# Designing a minibinder against an acyl-CoA thioesterase

The target is an acyl-CoA thioesterase from Eubacteriales: MEVKTQKDSYTVMTELVLSSHVNGSGRLFGGQLMSWMDIAGAICAKRHANCEVVTASAHQLEFFNPALPNDIIIITAEIYNVGRTSMKVHVNVSVEEYGKDRNKTIKTCSAVFVYVAIDKDGIKHQVPKLRLEDGTVLGKSE

The starting binder has 70 residues: DKVIRLKIGNVDVEIRKEGDKVVVDIKFKDLNVLFMSREERKKYYDKIFGLREFIDEVKTILNVEFEFRN

A model of the two together, with the target as the first chain:
């Protein structure tokens, strides 16, 4: 029975907002942003499960600040809970603040995505258990 | 207080206000979810966030300015 840590699957994805990505108000289109978040979360889930995954749902989607053309956005994905075949991934998006003293970011958006692992036949597949930093082990054998 | 529920093909969307935040939940229905490509999924996201009803409700709940292009 394999046990993995959050660090084993932690994912950082970086995107540049182009003019083709914005809506009529000059802000990053929400559909595009969600697609990027879904991709980052899926990569994280695939790293945990080591198999194909599908997106079942997105929850607690919150918008804090807009992203604009030429912004660099940083998307982080961290698995925080698992079931037998399911994985909950917390996805955060921030804008890298250009021209400021380094490592400052502006929180843009967050959500929780739920992924389900599947085998080559499309049947749900058991995922590794998750060990948190405090030693807690999450996950179900059946 | 108010909860707005939308059905867009195989996707259920719920929009609600929690305190001073707008919270959006998106649930993909069974069957098509397992085989939906990322390109197909992006089309649903584009539909959800491009709907005039969604934009109007977000503006009302958050008292913010969005603009539709004609």

The site includes a target strand running through V53 to F63 and a helix bearing G31, M34, S35 and D38. The binder's third strand pairs with that strand, backbone to backbone, while its first helix lies against the target helix.

All structures and effects here come from computation, with no experiment behind them. Each mutant is compared with the baseline, the best design so far. Mutations are always in the binder, and target residues are marked as such.

## I26M+F28L+D46V

Which way does predicted affinity move with I26M+F28L+D46V? Downward. In the baseline, I26 and F28 form backbone hydrogen bonds with target A58 and A56, and D46 rests on target F29. The mutant has no reliable placement, so the fault cannot be located.

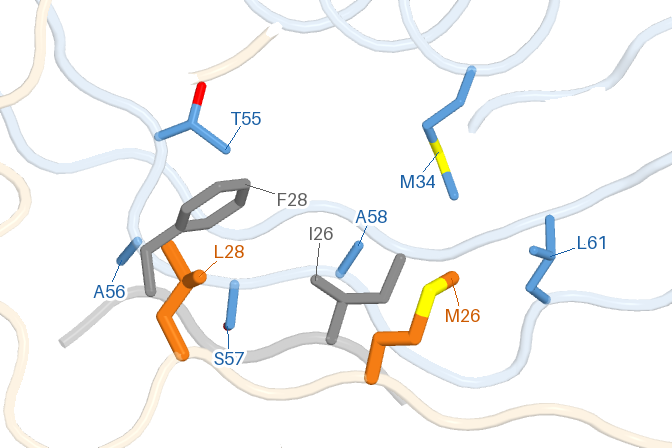
I26M and F28L near target M34, T55, A56 and A58, with old side chains gray, new ones orange and target residues blue. Dashes in these pictures mark polar contacts in a single prediction; the discussion ignores those that don't recur across predictions.

## K27V

Could K27V give a tighter predicted hold? Yes, and it becomes the baseline. On the pairing strand, K27 only grazes target A56 and S57, whereas V27 packs against target S57. Binder V23 also gains contact with target E62. Valine favors strands and may steady this edge.

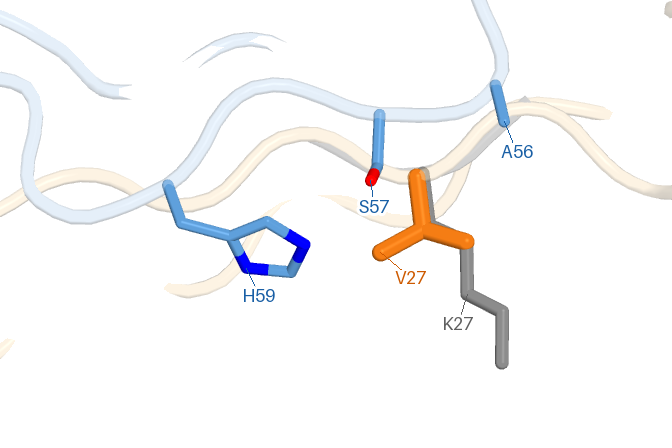
K27V beside target A56, S57 and H59.

## V27I+F28Y

Does V27I+F28Y compromise predicted binding? Yes, severely. V27 and F28 sit against target S57 and A56, and with both enlarged, no dependable complex emerges. Crowding is possible, but neither mutation is tested alone.

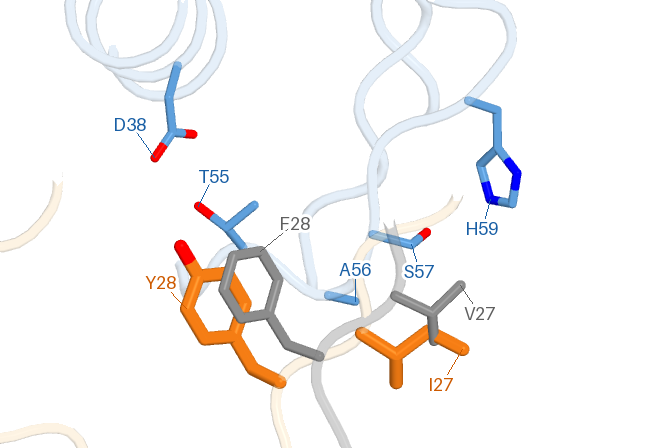
V27I and F28Y near target T55, A56 and S57.

## F49K

Where does F49K take the computed affinity? Far downward. From the first helix, F49 packs against target G30, G31, M34, L61 and F63. With lysine, the binder finds no convincing position. This nonpolar patch probably needs a broad hydrophobic side chain and tolerates charge poorly.

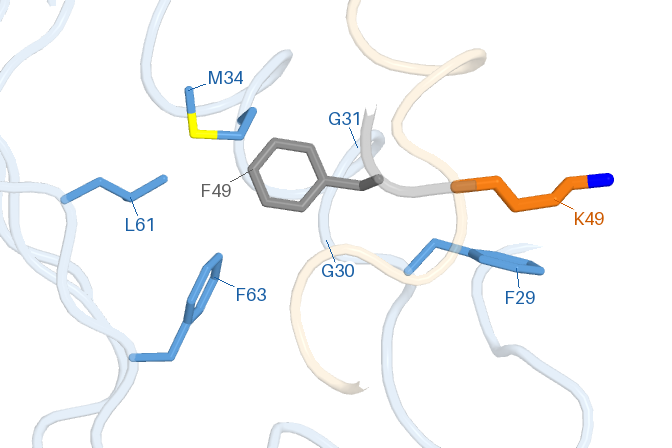
F49K among target G30, G31, M34, L61 and F63.

## R16N+K42R

Could R16N+K42R tighten the modelled grip? No, it loosens it. In the first helix, R42 keeps the lysine's packing on target Q32 and S35 and adds a hydrogen bond to that glutamine. N16, in the second strand, loses a faint touch on target Q60. These contacts do not explain the decline.

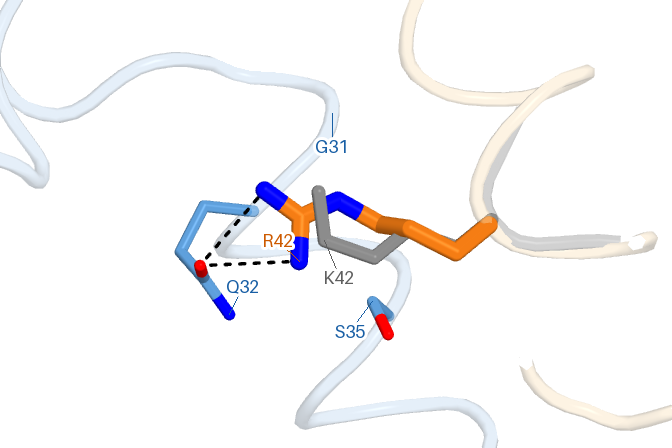
K42R beside target G31, Q32 and S35.

## R41K+V58G

Does R41K+V58G weaken predicted binding? No, it stays about the same, and so does the baseline. In the first helix, K41 keeps the arginine's contacts with target T55 but loses its salt bridge to target D38. Position 58 makes no lasting contact either way. The bridge may be dispensable, though new packing of binder L34 on target V54 and A56 could compensate.

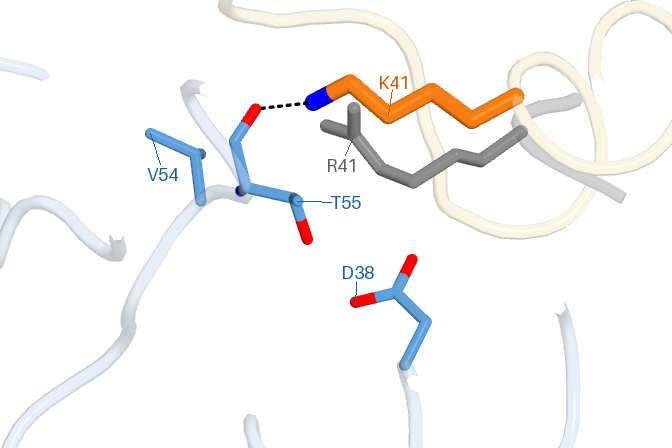
R41K near target D38, V54 and T55.

## V22L

Which way does V22L shift the expected affinity? Hardly at all, so it is not kept. This third-strand valine only brushes target L61 and E62, and leucine adds just a light touch on target F63. Binder F35 gains packing on target G122, without evident benefit.

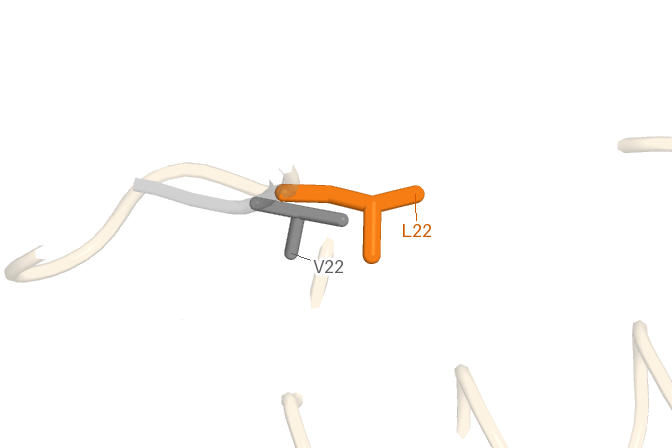
V22L, with no target residue close enough to draw.

## V27I+F28R+L34K+F49Y

Could V27I+F28R+L34K+F49Y give a firmer predicted hold? No, a far looser one, with no trustworthy docking. Charges replace F28, which packs on target A56, and loop residue L34, which skims target V54. F49 gains a hydroxyl at the nonpolar patch, and V27 grows beside target S57. Any of these could be responsible.

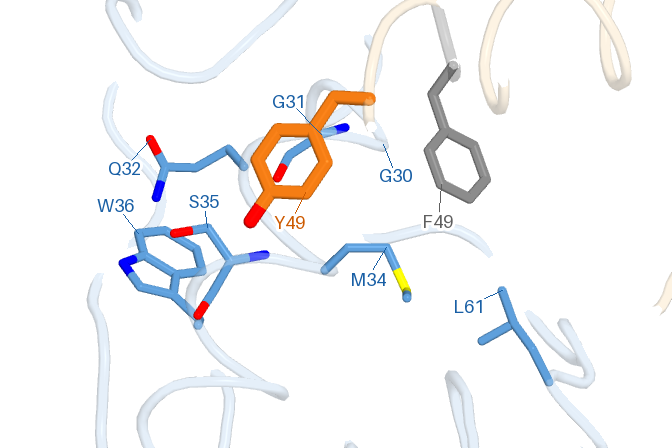
F49Y, laid onto the earlier design's pose, near target G31, M34 and L61.

## V24I+R41V

Does V24I+R41V compromise computed binding? It strengthens it, and both mutations carry forward. I24 keeps the backbone pairing and packing with target L61, and its extra carbon may fit that hydrophobic surface better. V41 gives up the salt bridge to target D38 and the contacts with target T55, again suggesting that R41 is dispensable. The credit cannot be divided.

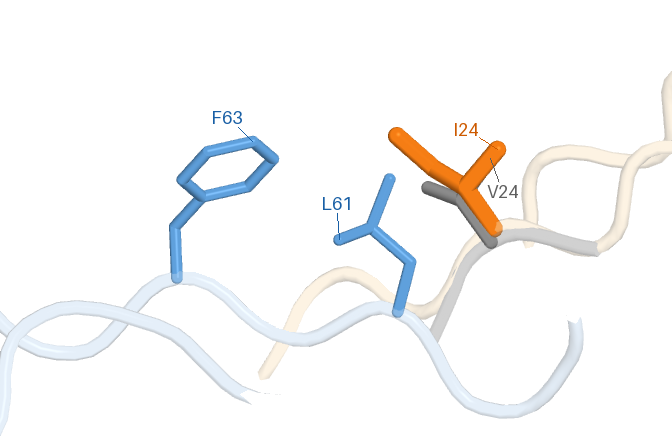
V24I beside target L61 and F63.

## D25Y+I26F+L34V

How does predicted affinity respond to D25Y+I26F+L34V? It drops sharply, and the binder's placement becomes uncertain. In the baseline, D25 packs on target H59 and hydrogen-bonds to the target Q60 backbone, I26 pairs with target A58, and L34 meets target V54. Adjacent aromatic rings may be too bulky for the paired strand.

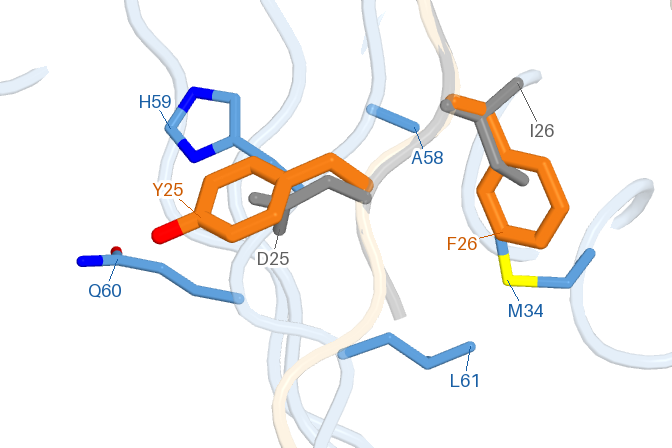
D25Y and I26F near target A58, H59 and Q60.

## I24L+D25N+R38L+R52Y

Could I24L+D25N+R38L+R52Y tighten the modelled hold? No, it is much looser, and no credible complex forms. Leucine cannot reproduce the salt bridge from helical R38 to target D38, or its side-chain hydrogen bonding near target V53 and T55. The strand contacts with target H59, Q60 and L61 are also at stake, while R52 has no lasting contact. Losing R38 is a plausible but unproven cause.

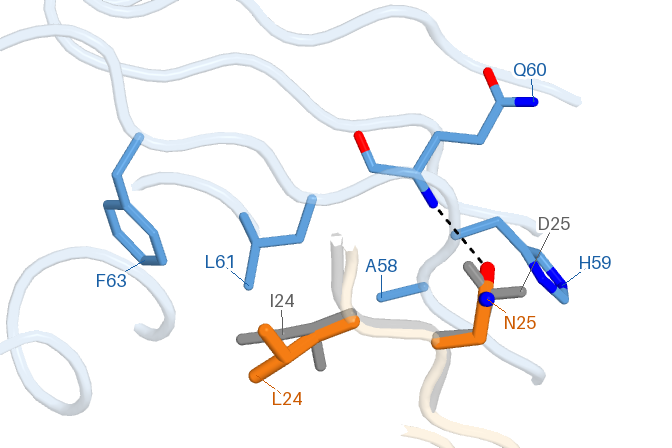
I24L and D25N near target H59, Q60 and L61.

## V22L+V23E+I24P+I26V

Does V22L+V23E+I24P+I26V harm predicted binding? Yes, badly, leaving no well-defined arrangement. All four lie in the pairing strand. Proline lacks the amide hydrogen for I24's pairing with target L61, and E23 puts an acid where valine packs on target Q60 and E62. Either could plausibly disrupt the interface.

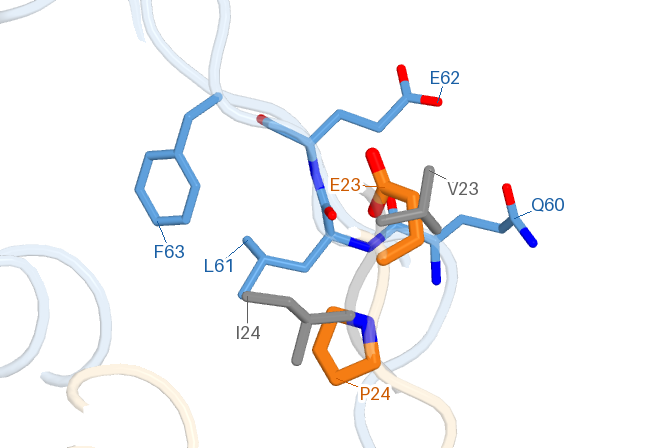
I24P and V23E, laid onto the earlier design's pose, near target Q60, L61 and E62.

## E18R+V33A+E67D

Which direction does computed affinity take with E18R+V33A+E67D? Upward, giving a new baseline. In the second strand, E18R removes a negative charge near target E62, though the arginine makes no stable contact here. Loop residue D67 forms a salt bridge with target R27 that glutamate did not, and position 33 has no steady contact. Better charge matching is a likely explanation.

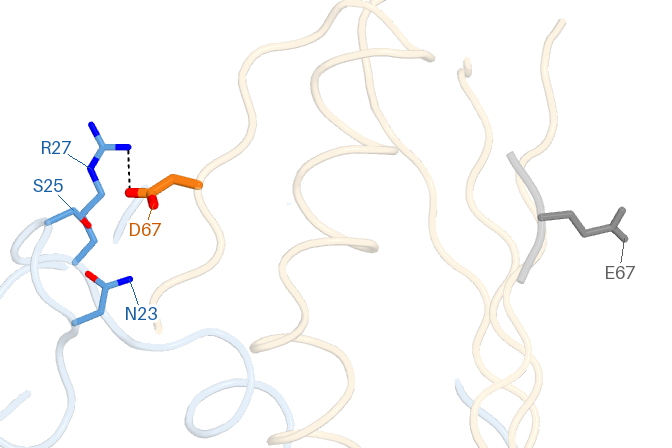
E67D near target N23, S25 and R27, with the old binder laid onto the new pose.

## F66I+F68S+R69T

Could F66I+F68S+R69T give a tighter predicted hold? No, the hold stays similar, and the baseline stands. In the binder's tail, F68 and R69 exchange packing on target F63 and L28 for glancing contacts around target N23. Position 66 has no steady contact either way. The tail's packing seems to contribute little.

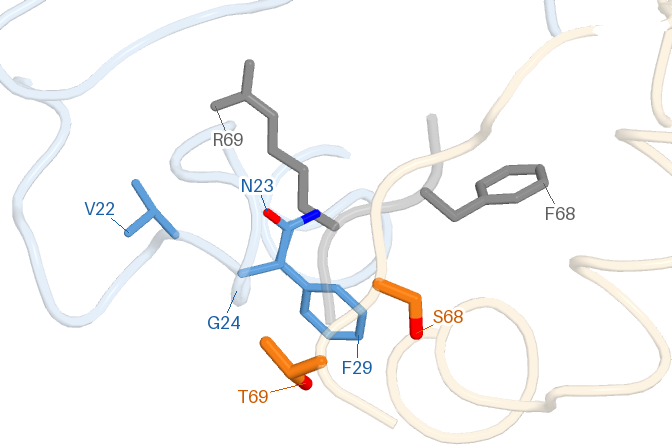
F68S and R69T near target N23 and F29, with the old binder laid onto the new pose.

## K21R+V22P+D46E

Does K21R+V22P+D46E compromise modelled binding? It improves it, and all three are kept. Early in the third strand, R21 retains the packing on target F64 and adds hydrogen bonds to the backbone of target F63 and F64, which may explain the gain. P22 still just brushes target L61 and E62, and E46 still rests on target F29. The improvement comes despite losing D67's bridge to target R27.

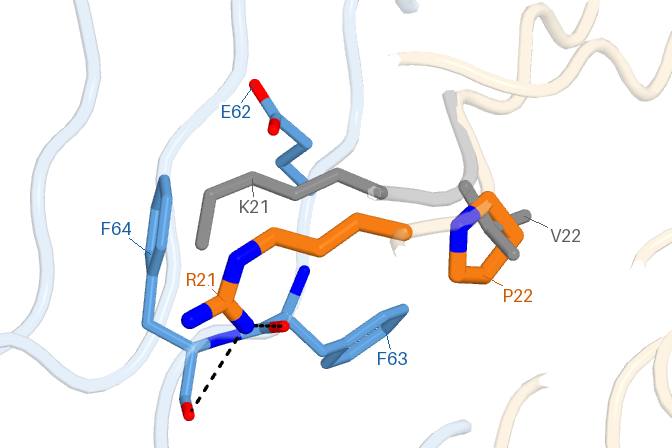
K21R and V22P beside target E62, F63 and F64.

## I8V+E57S+N63G+F66Y

Where does I8V+E57S+N63G+F66Y send predicted affinity? Upward, so this becomes the baseline. Binder positions 8, 57 and 63 have no lasting target contact, and Y66 touches target F63 less than phenylalanine did. D25 gains a hydrogen bond to target H59, while the tail loses bonds to target G30 and N23. The contacts offer no clear explanation.

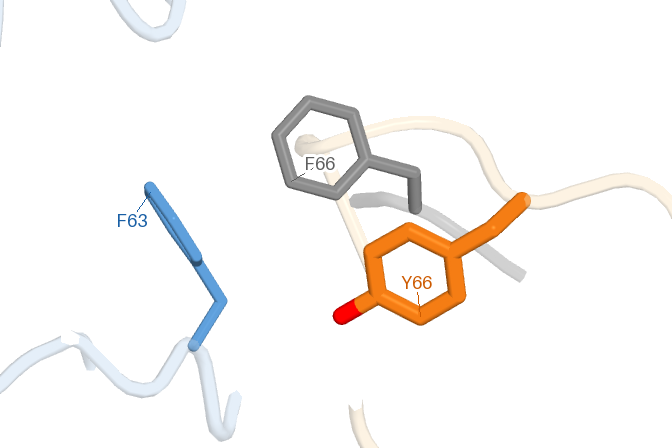
F66Y beside target F63.

## I24V+F28Y+Y45I+F49Y

Could I24V+F28Y+Y45I+F49Y strengthen the expected hold? No, it becomes far looser. V24 and Y28 preserve the strand pairing, but the helix loses much of its contact. I45 lacks tyrosine's packing on target S35 and D38 and its hydrogen bond to that aspartate. Y49 still meets target G30 and G31 but leaves target F29, M34, L61 and F63. These losses probably drive the fall, though no mutation is isolated.

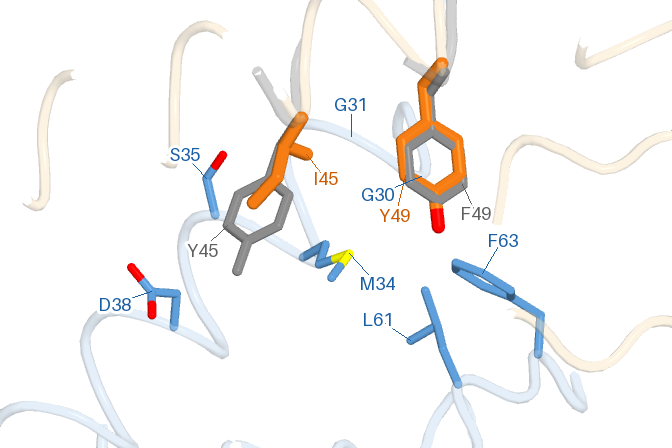
Y45I and F49Y near target M34, S35, D38, L61 and F63.

## The resulting design

The best design combines I8V+E18R+K21R+V22P+V24I+K27V+V33A+R41V+D46E+E57S+N63G+F66Y+E67D. It is predicted to bind far better than the start, with a confidently modelled interface.

Its sequence is: DKVIRLKVGNVDVEIRKRGDRPVIDIVFKDLNALFMSREEVKKYYEKIFGLREFIDSVKTILGVEYDFRN

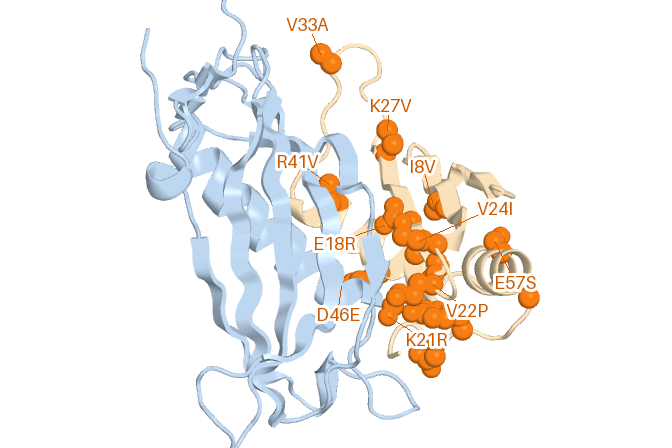
The final complex, with the target pale blue, the binder pale orange and side chains that differ from the start as orange spheres.

## What this target wants

The predictions favor a strand whose backbone at binder positions 24, 26 and 28 pairs with target L61, A58 and A56. The preferred design has isoleucine at 24 and 26, phenylalanine at 28, valine at 27 against target S57, and D25 hydrogen-bonding to target H59.

On the binder's helix, they favor F49 on the nonpolar patch around target M34, L61 and F63, with Y45 and R38 engaging target D38. Near target E62 and F63, they favor arginines: in the final model, R18 forms a salt bridge with the glutamate and R21 bonds to the phenylalanine's backbone. Position 41 and the tail appear more forgiving.

The clearest thing to avoid is lysine at 49. Tyrosine at 49, proline at 24, aromatics at 25 and 26, acids near target E62 and replacing R38 or Y45 also look unfavorable, though that evidence comes only from combined mutations.